Engineer: An isoleucine on one of the target's helices lies under side chains from both CDR1 and CDR3 of our nanobody. The target is the prophage CP4-57 regulatory protein AlpA, from Hyphomicrobiales.

Target sequence: MTKTTTRPQDSLIENPIFLTRQDLRDLGIRVSASTLIRWQNAGRFPKAVRLGGCSLAWPRDEVMQWCEDRIEEAQHFKYADF

Starting nanobody: QVQLQESGGGLVAAGGSLRLSCAASGNTSSVKVMGWYRQAPGKERELVASISTLGRTKYADSVKGRFTISRDNAKNTVYLAMASLKPEDTAVYYCAAAALRIDDDSGGKPIITTYWGQGTQVTVSS

Folding the sequences together gives this model.
Amino acid sequence: MTKTTTRPQDSLIENPIFLTRQDLRDLGIRVSASTLIRWQNAGRFPKAVRLGGCSLAWPRDEVMQWCEDRIEEAQHFKYADF
Amino acid sequence: QVQLQESGGGLVAAGGSLRLSCAASGNTSSVKVMGWYRQAPGKERELVASISTLGRTKYADSVKGRFTISRDNAKNTVYLAMASLKPEDTAVYYCAAAALRIDDDSGGKPIITTYWGQGTQVTVSS
Repeated sequence: MTKTTTRPQDSLIENPIFLTRQDLRDLGIRVSASTLIRWQNAGRFPKAVRLGGCSLAWPRDEVMQWCEDRIEEAQHFKYADF
Repeated sequence: QVQLQESGGGLVAAGGSLRLSCAASGNTSSVKVMGWYRQAPGKERELVASISTLGRTKYADSVKGRFTISRDNAKNTVYLAMASLKPEDTAVYYCAAAALRIDDDSGGKPIITTYWGQGTQVTVSS
């Protein structure tokens, strides 16, 4: 059953705030599940939450901020010389 | 592949305004930041303004308070509203998009690809 749900608070403009693993791949994060787990355990990627008892999902804003941080690091530091 | 199409450049008197547009097409889901750079003759290309998918903006100090970057996600289009233009703003303005990809083949290292538009001339006359 599909939910066309708005969050009860002031989220009239918000889209769903969680991403599936397929969403991560579509966004360019195409690593294996074991790599995601390793990154999360090392504090190097946002932690998933479990939705509906079965499905893992990642907070969208945290994932997008993580991506922006990676881009800024690449542009900000001397990484271009490596 | 991401393609960027710029429009809106031209000649304007000092104190005037222009709005640049940049439409992105192709595989845009990997793009995380879009922005505008400019290059005046004999100078290095410099960041003017950028906007992330979350709406976070950054501006060069020389344009703060005069330029506004905005994004229309439905059209995959970024705008640069330029007000209070000065002769020193004269340059070719380039749209840029930064895409991020990571896979196991890269050893978990982010690969950043920057796509560039063709550039549009902005000339501010005194």

Analyst: That is the target's Ile71, with numbering sequential along each chain rather than by an antibody scheme. Every structure and outcome here is computed, and none is measured experimentally. Each variant is compared with the incumbent, the best design so far.

Engineer: What does Gly108 to Leu, in the nanobody's CDR3, do?

Analyst: Predicted binding is essentially unchanged. Glycine only grazes the target's Trp39, while leucine lies against Val31, Thr35 and Trp39. The added packing brings no evident benefit, so glycine stays.

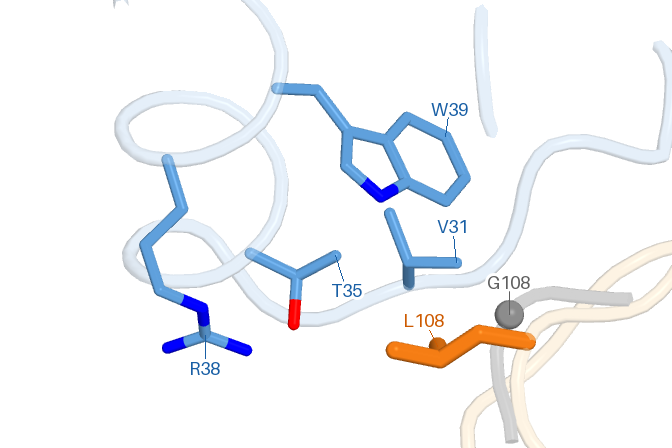
Gly108 to Leu, with the old residue in gray, the new in orange, and the target's Val31, Thr35, Arg38 and Trp39 in blue. In every panel, a dashed line is a polar contact in that particular model; the discussion ignores those that don't recur across predictions.

Engineer: And Leu54 to Tyr, in CDR2?

Analyst: That variant is a poorer predicted binder, and we drop it. Leucine rests on the target's Asp61, Met64 and Gln65. Tyrosine leaves Asp61, keeps the other two, and hydrogen-bonds to Gln65 and Glu68. Its rigid ring may be too bulky for this helix surface, despite the new bonds.

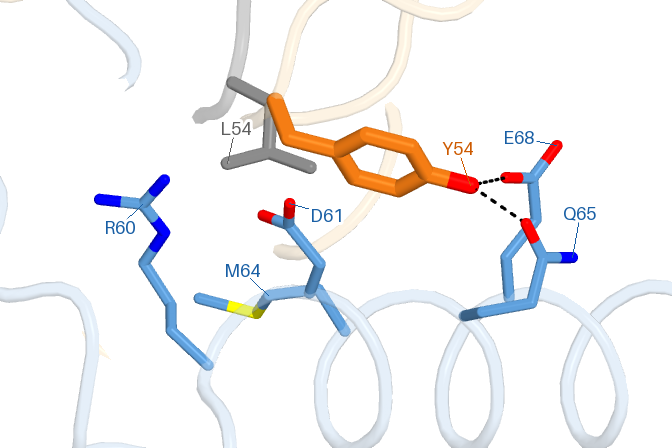
Leu54 to Tyr beside the target's Asp61, Met64, Gln65 and Glu68.

Engineer: What about Lys32 to Met, in CDR1?

Analyst: By the model it is about as likely to bind, so lysine remains. Both pack against the target's Leu27, Met64, Cys67 and Ile71, but methionine cannot donate lysine's hydrogen bond to the Leu27 backbone. The binder's Ser29 and Ser30 gain packing on Asp26 and Leu27, while its Leu100 leaves Arg70. These gains and losses may cancel.

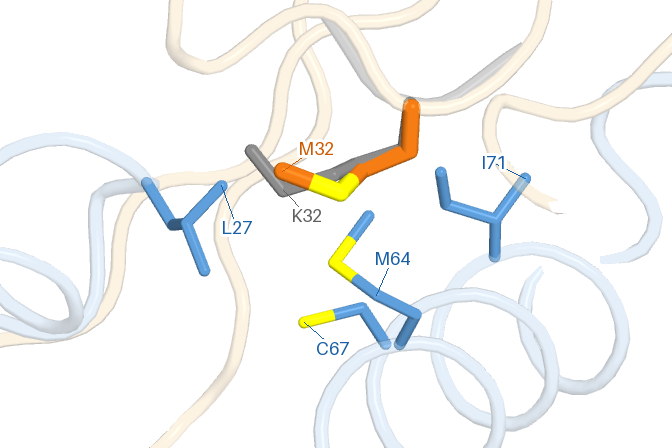
Lys32 to Met among the target's Leu27, Met64, Cys67 and Ile71.

Engineer: How does Arg101 to Pro, in CDR3, fare?

Analyst: It is predicted to diminish binding sharply, and is discarded. Arginine packs against the target's Arg30 despite their like charges; with proline, the model finds no reliable placement for the nanobody. Proline restricts the backbone, so it may disrupt the neighboring Ile102's main-chain hydrogen bonds to the target's Gly28 and Arg30.

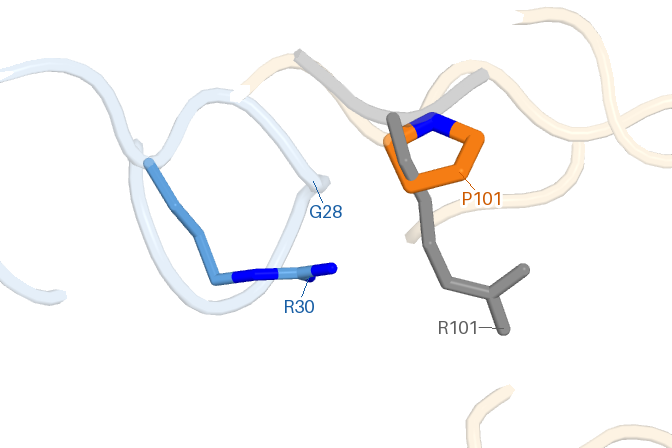
Arg101 to Pro near the target's Gly28 and Arg30.

Engineer: Further along CDR3, Asp104 to Phe?

Analyst: Predicted binding holds about level, and aspartate stays. It hydrogen-bonds to the target's Thr35 and to both the side chain and backbone of Ser32, and packs on Val31. Phenylalanine keeps only the Val31 contact. Those bonds seem dispensable, perhaps because water competes for the same groups.

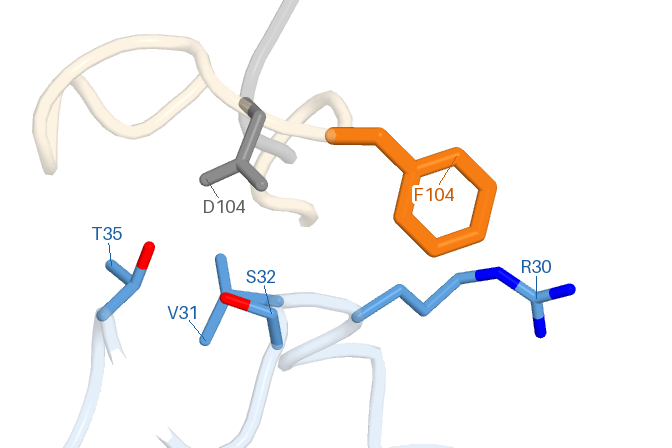
Asp104 to Phe beside the target's Val31, Ser32 and Thr35.

Engineer: Suppose we change Leu100 to Val, also in CDR3.

Analyst: The variant is far less likely to bind, by the model, so we keep leucine. Leucine reaches the target's Cys67, Arg70 and Ile71, whereas valine yields no trustworthy complex to inspect. Being shorter and branched next to the backbone, it may fall short of that surface or distort the loop.

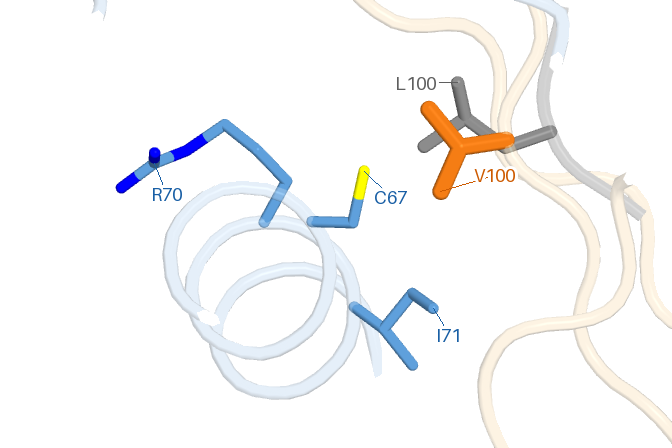
Leu100 to Val near the target's Cys67, Arg70 and Ile71.

Engineer: And Leu100 to Phe?

Analyst: It is a comparable predicted binder, which leaves the incumbent in place. The ring retains the target's Cys67, Arg70 and Ile71 and extends to Gly28 and Trp66. There is apparently room for a larger hydrophobic group, without much reward for filling it.

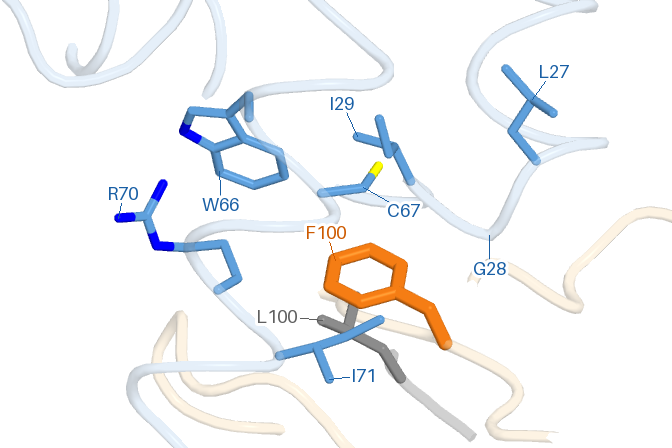
Leu100 to Phe among the target's Gly28, Trp66, Cys67, Arg70 and Ile71.

Engineer: What comes of Ile102 to Val, in the same loop?

Analyst: This is a better predicted binder and becomes the incumbent. Both residues make main-chain hydrogen bonds with the target's Gly28 and Arg30 and touch Trp39. Valine gives up Trp66 but picks up Ile29 and Val31, while the binder's Leu100 now reaches Trp66. Losing a methyl group may let the loop settle more snugly against the target.

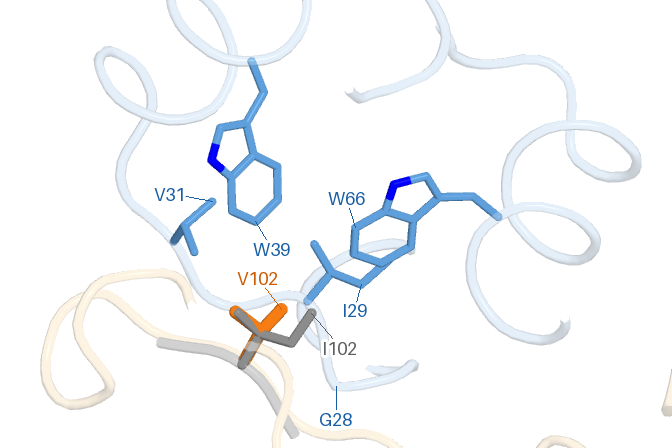
Ile102 to Val among the target's Gly28, Ile29, Val31, Trp39 and Trp66.

Engineer: With Val102 carried forward, what does Leu54 to Ile do in CDR2?

Analyst: It makes little difference to predicted binding, and leucine stays. In this incumbent, leucine packs on the target's Asp61 and Met64; its isomer touches only Met64. The Asp61 contact therefore seems to count for little.

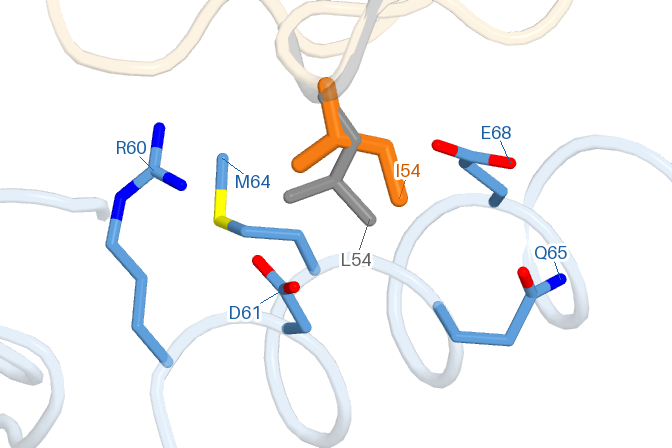
Leu54 to Ile beside the target's Asp61 and Met64.

Engineer: And Leu54 to Gln?

Analyst: The model finds it about equally likely to bind, so it is not adopted. Glutamine also keeps the target's Met64 and loses Asp61. Since a polar side chain is tolerated too, tyrosine's trouble more plausibly comes from size or shape than from polarity or the lost contact.

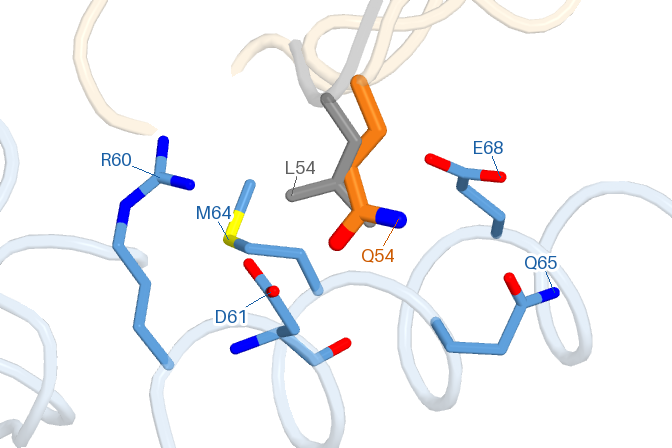
Leu54 to Gln beside the target's Asp61 and Met64.

Engineer: Late in CDR3, what about Ile112 to Ala?

Analyst: That replacement is predicted to diminish binding, and isoleucine is retained. It covers the target's Ile71 and Ala74, while alanine reaches only Ile71. The binder's Val33 also loses touch with Ile71, suggesting that a small side chain here loosens the surrounding hydrophobic cluster.

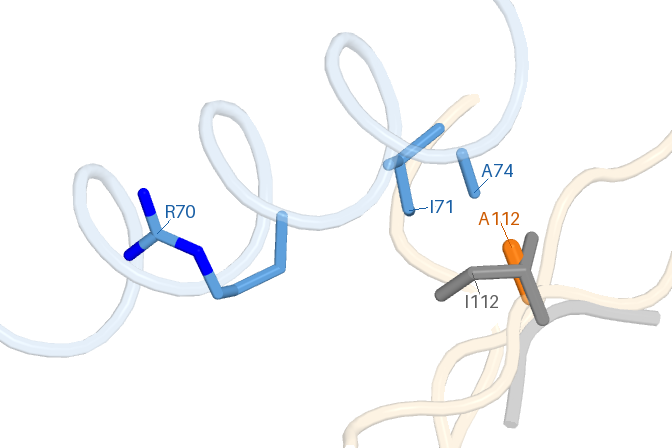
Ile112 to Ala near the target's Arg70, Ile71 and Ala74.

Engineer: In CDR1, how does Ser29 to Phe turn out?

Analyst: It is neither a better nor a poorer predicted binder, so serine stays. Serine hydrogen-bonds to the backbone of the target's Asp26. Phenylalanine loses that bond and merely brushes Asp26 and Leu27, so this position appears to contribute little.

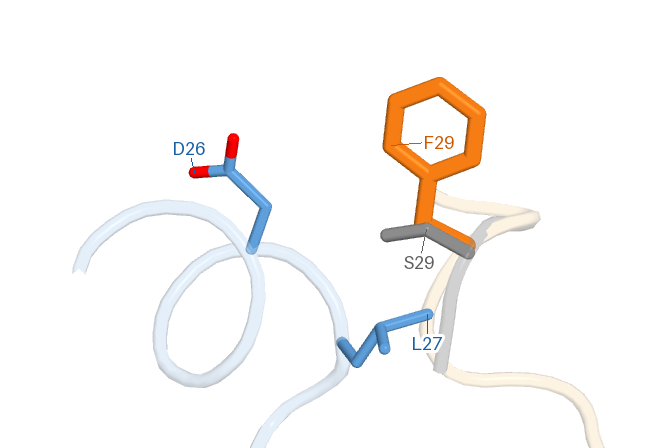
Ser29 to Phe near the target's Asp26 and Leu27, with the old binder laid onto the new pose.

Engineer: What happens with Gly108 to Asp, in CDR3?

Analyst: Predicted binding hardly moves, and we keep glycine. Where glycine just skims the target's Trp39, aspartate packs on it and forms a salt bridge with Arg38. As with leucine, new contacts here earn nothing clear; the charge pairing may only repay the cost of shedding water.

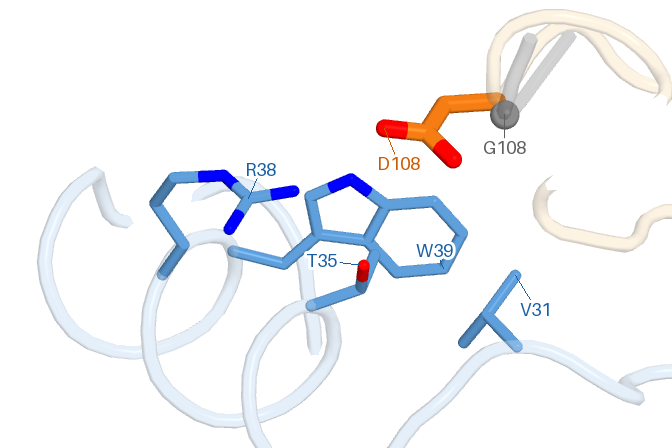
Gly108 to Asp beside the target's Arg38 and Trp39.

Engineer: And Leu100 to Asp, in that same loop?

Analyst: By the model this variant is less likely to bind, and it is set aside. Leucine spans the target's Trp66, Cys67, Arg70 and Ile71; aspartate holds only Ile71, though the binder's Val102 gains Trp66. No salt bridge to Arg70 appears. Taken with valine and phenylalanine, this suggests the position needs both reach and hydrophobicity.

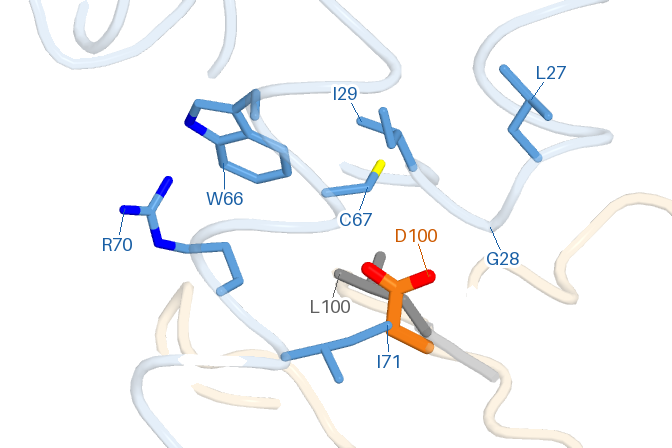
Leu100 to Asp near the target's Trp66, Cys67, Arg70 and Ile71.

Engineer: What does Gly35 to Arg, at the end of CDR1, do?

Analyst: It is predicted to boost binding, and the variant takes over as incumbent. Glycine has no consistent contact with the target. Arginine hydrogen-bonds to the target's Gln75 and packs on Phe77, in the loop beyond the Ile71 helix. Its long chain and flat, charged tip suit an amide and an aromatic ring. The nanobody also shifts on the target, so the gain may not come from these contacts alone.

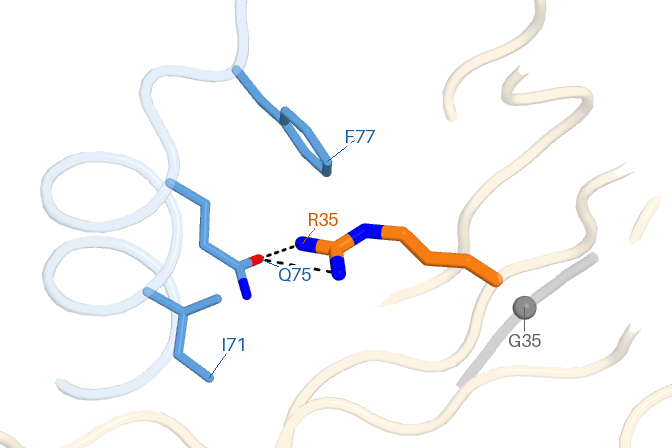
Gly35 to Arg near the target's Ile71, Gln75 and Phe77.

Engineer: With Arg35 in place, how about Val33 to Ile, in CDR1?

Analyst: The two are similar predicted binders, so valine remains. It already packs on the target's Ile71, and isoleucine keeps that contact while adding Glu68. An extra methyl group against a charged residue probably offers little.

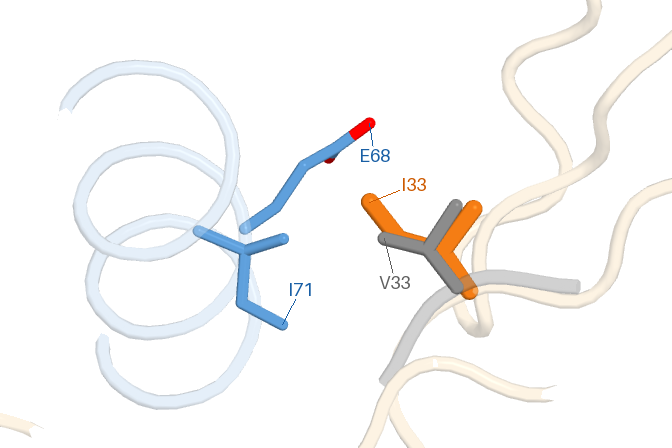
Val33 to Ile beside the target's Glu68 and Ile71.

Engineer: Next door, Lys32 to His?

Analyst: This variant is more likely to bind, by the model, and is the new incumbent. Histidine preserves lysine's hydrogen bond to the backbone of the target's Leu27 and its packing on Met64, Cys67 and Ile71. It also packs on Leu27, which lysine no longer does in the preceding design. The binder's Ser30 gains Leu27 too, while Leu100 loses Arg70 and Val102 loses Val31. Methionine offers similar packing without the bond, so histidine may benefit from providing both, with no full charge to bury.

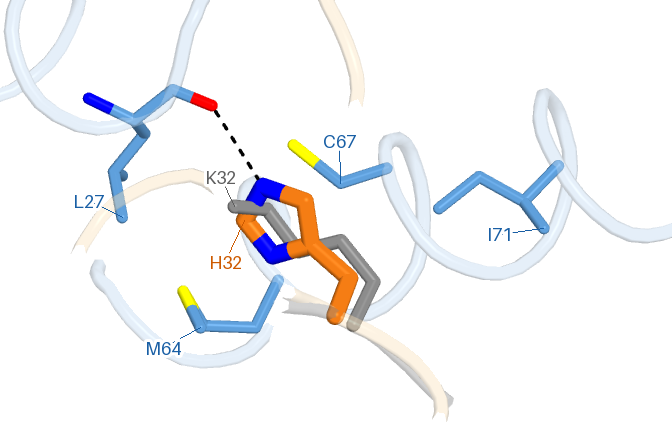
Lys32 to His among the target's Leu27, Met64, Cys67 and Ile71.

Engineer: And Ser29 to Ala, also in CDR1?

Analyst: Predicted binding stays much the same, and serine is kept. Alanine still packs on the target's Asp26 but loses the hydrogen bond to its backbone, and the binder's framework Leu47 loses contact with Phe77. As with phenylalanine, serine's bond seems expendable.

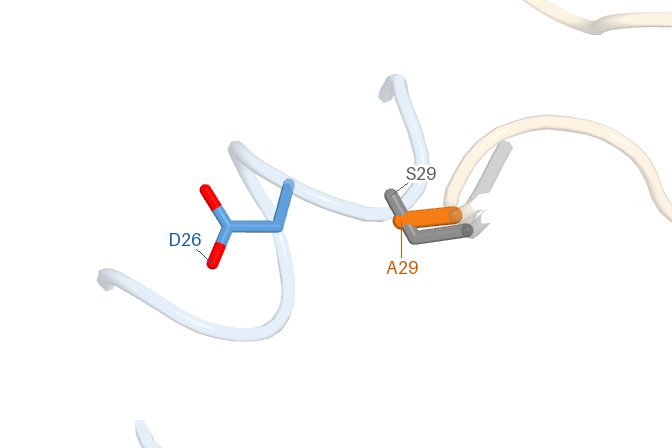
Ser29 to Ala beside the target's Asp26.

Engineer: Where does that leave the design?

Analyst: The best design carries Ile102 to Val, Gly35 to Arg and Lys32 to His. It is a far better predicted binder than the start, and the model is confident in its interface.

Final nanobody: QVQLQESGGGLVAAGGSLRLSCAASGNTSSVHVMRWYRQAPGKERELVASISTLGRTKYADSVKGRFTISRDNAKNTVYLAMASLKPEDTAVYYCAAAALRVDDDSGGKPIITTYWGQGTQVTVSS

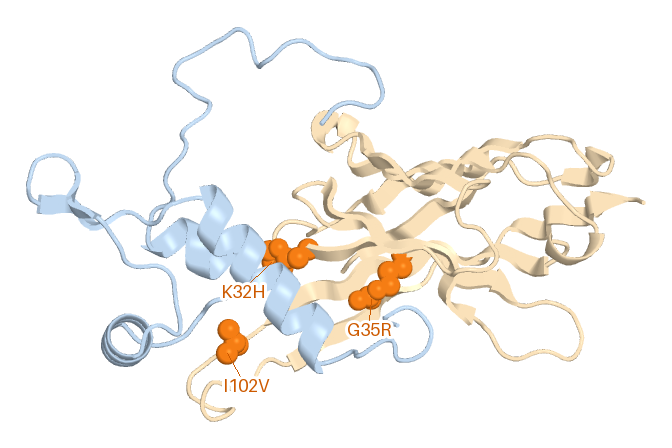
The whole final complex, with the target in pale blue, the binder in pale orange, and side chains that differ from the start as orange spheres.

Engineer: So what does this target want from a binder?

Analyst: The predictions favor hydrophobic cover over the target's Cys67, Ile71 and Ala74, from leucine or phenylalanine at binder position 100 and isoleucine at 112, supported by Val33. They favor histidine at 32, which both packs and bonds to the target's Leu27, and compact valine at 102, whose backbone pairs with the target's Gly28 and Arg30. Arginine at 35 extends the interface to Gln75 and Phe77. The binder's Arg56 and Lys58 form salt bridges with the target's Glu68, Asp69 and Glu72, though no variant tests their worth.

Binder positions 29, 104 and 108 tolerate very different side chains without predicted gain. The replacements to avoid, by the model, are proline at 101, valine or aspartate at 100, alanine at 112 and tyrosine at 54.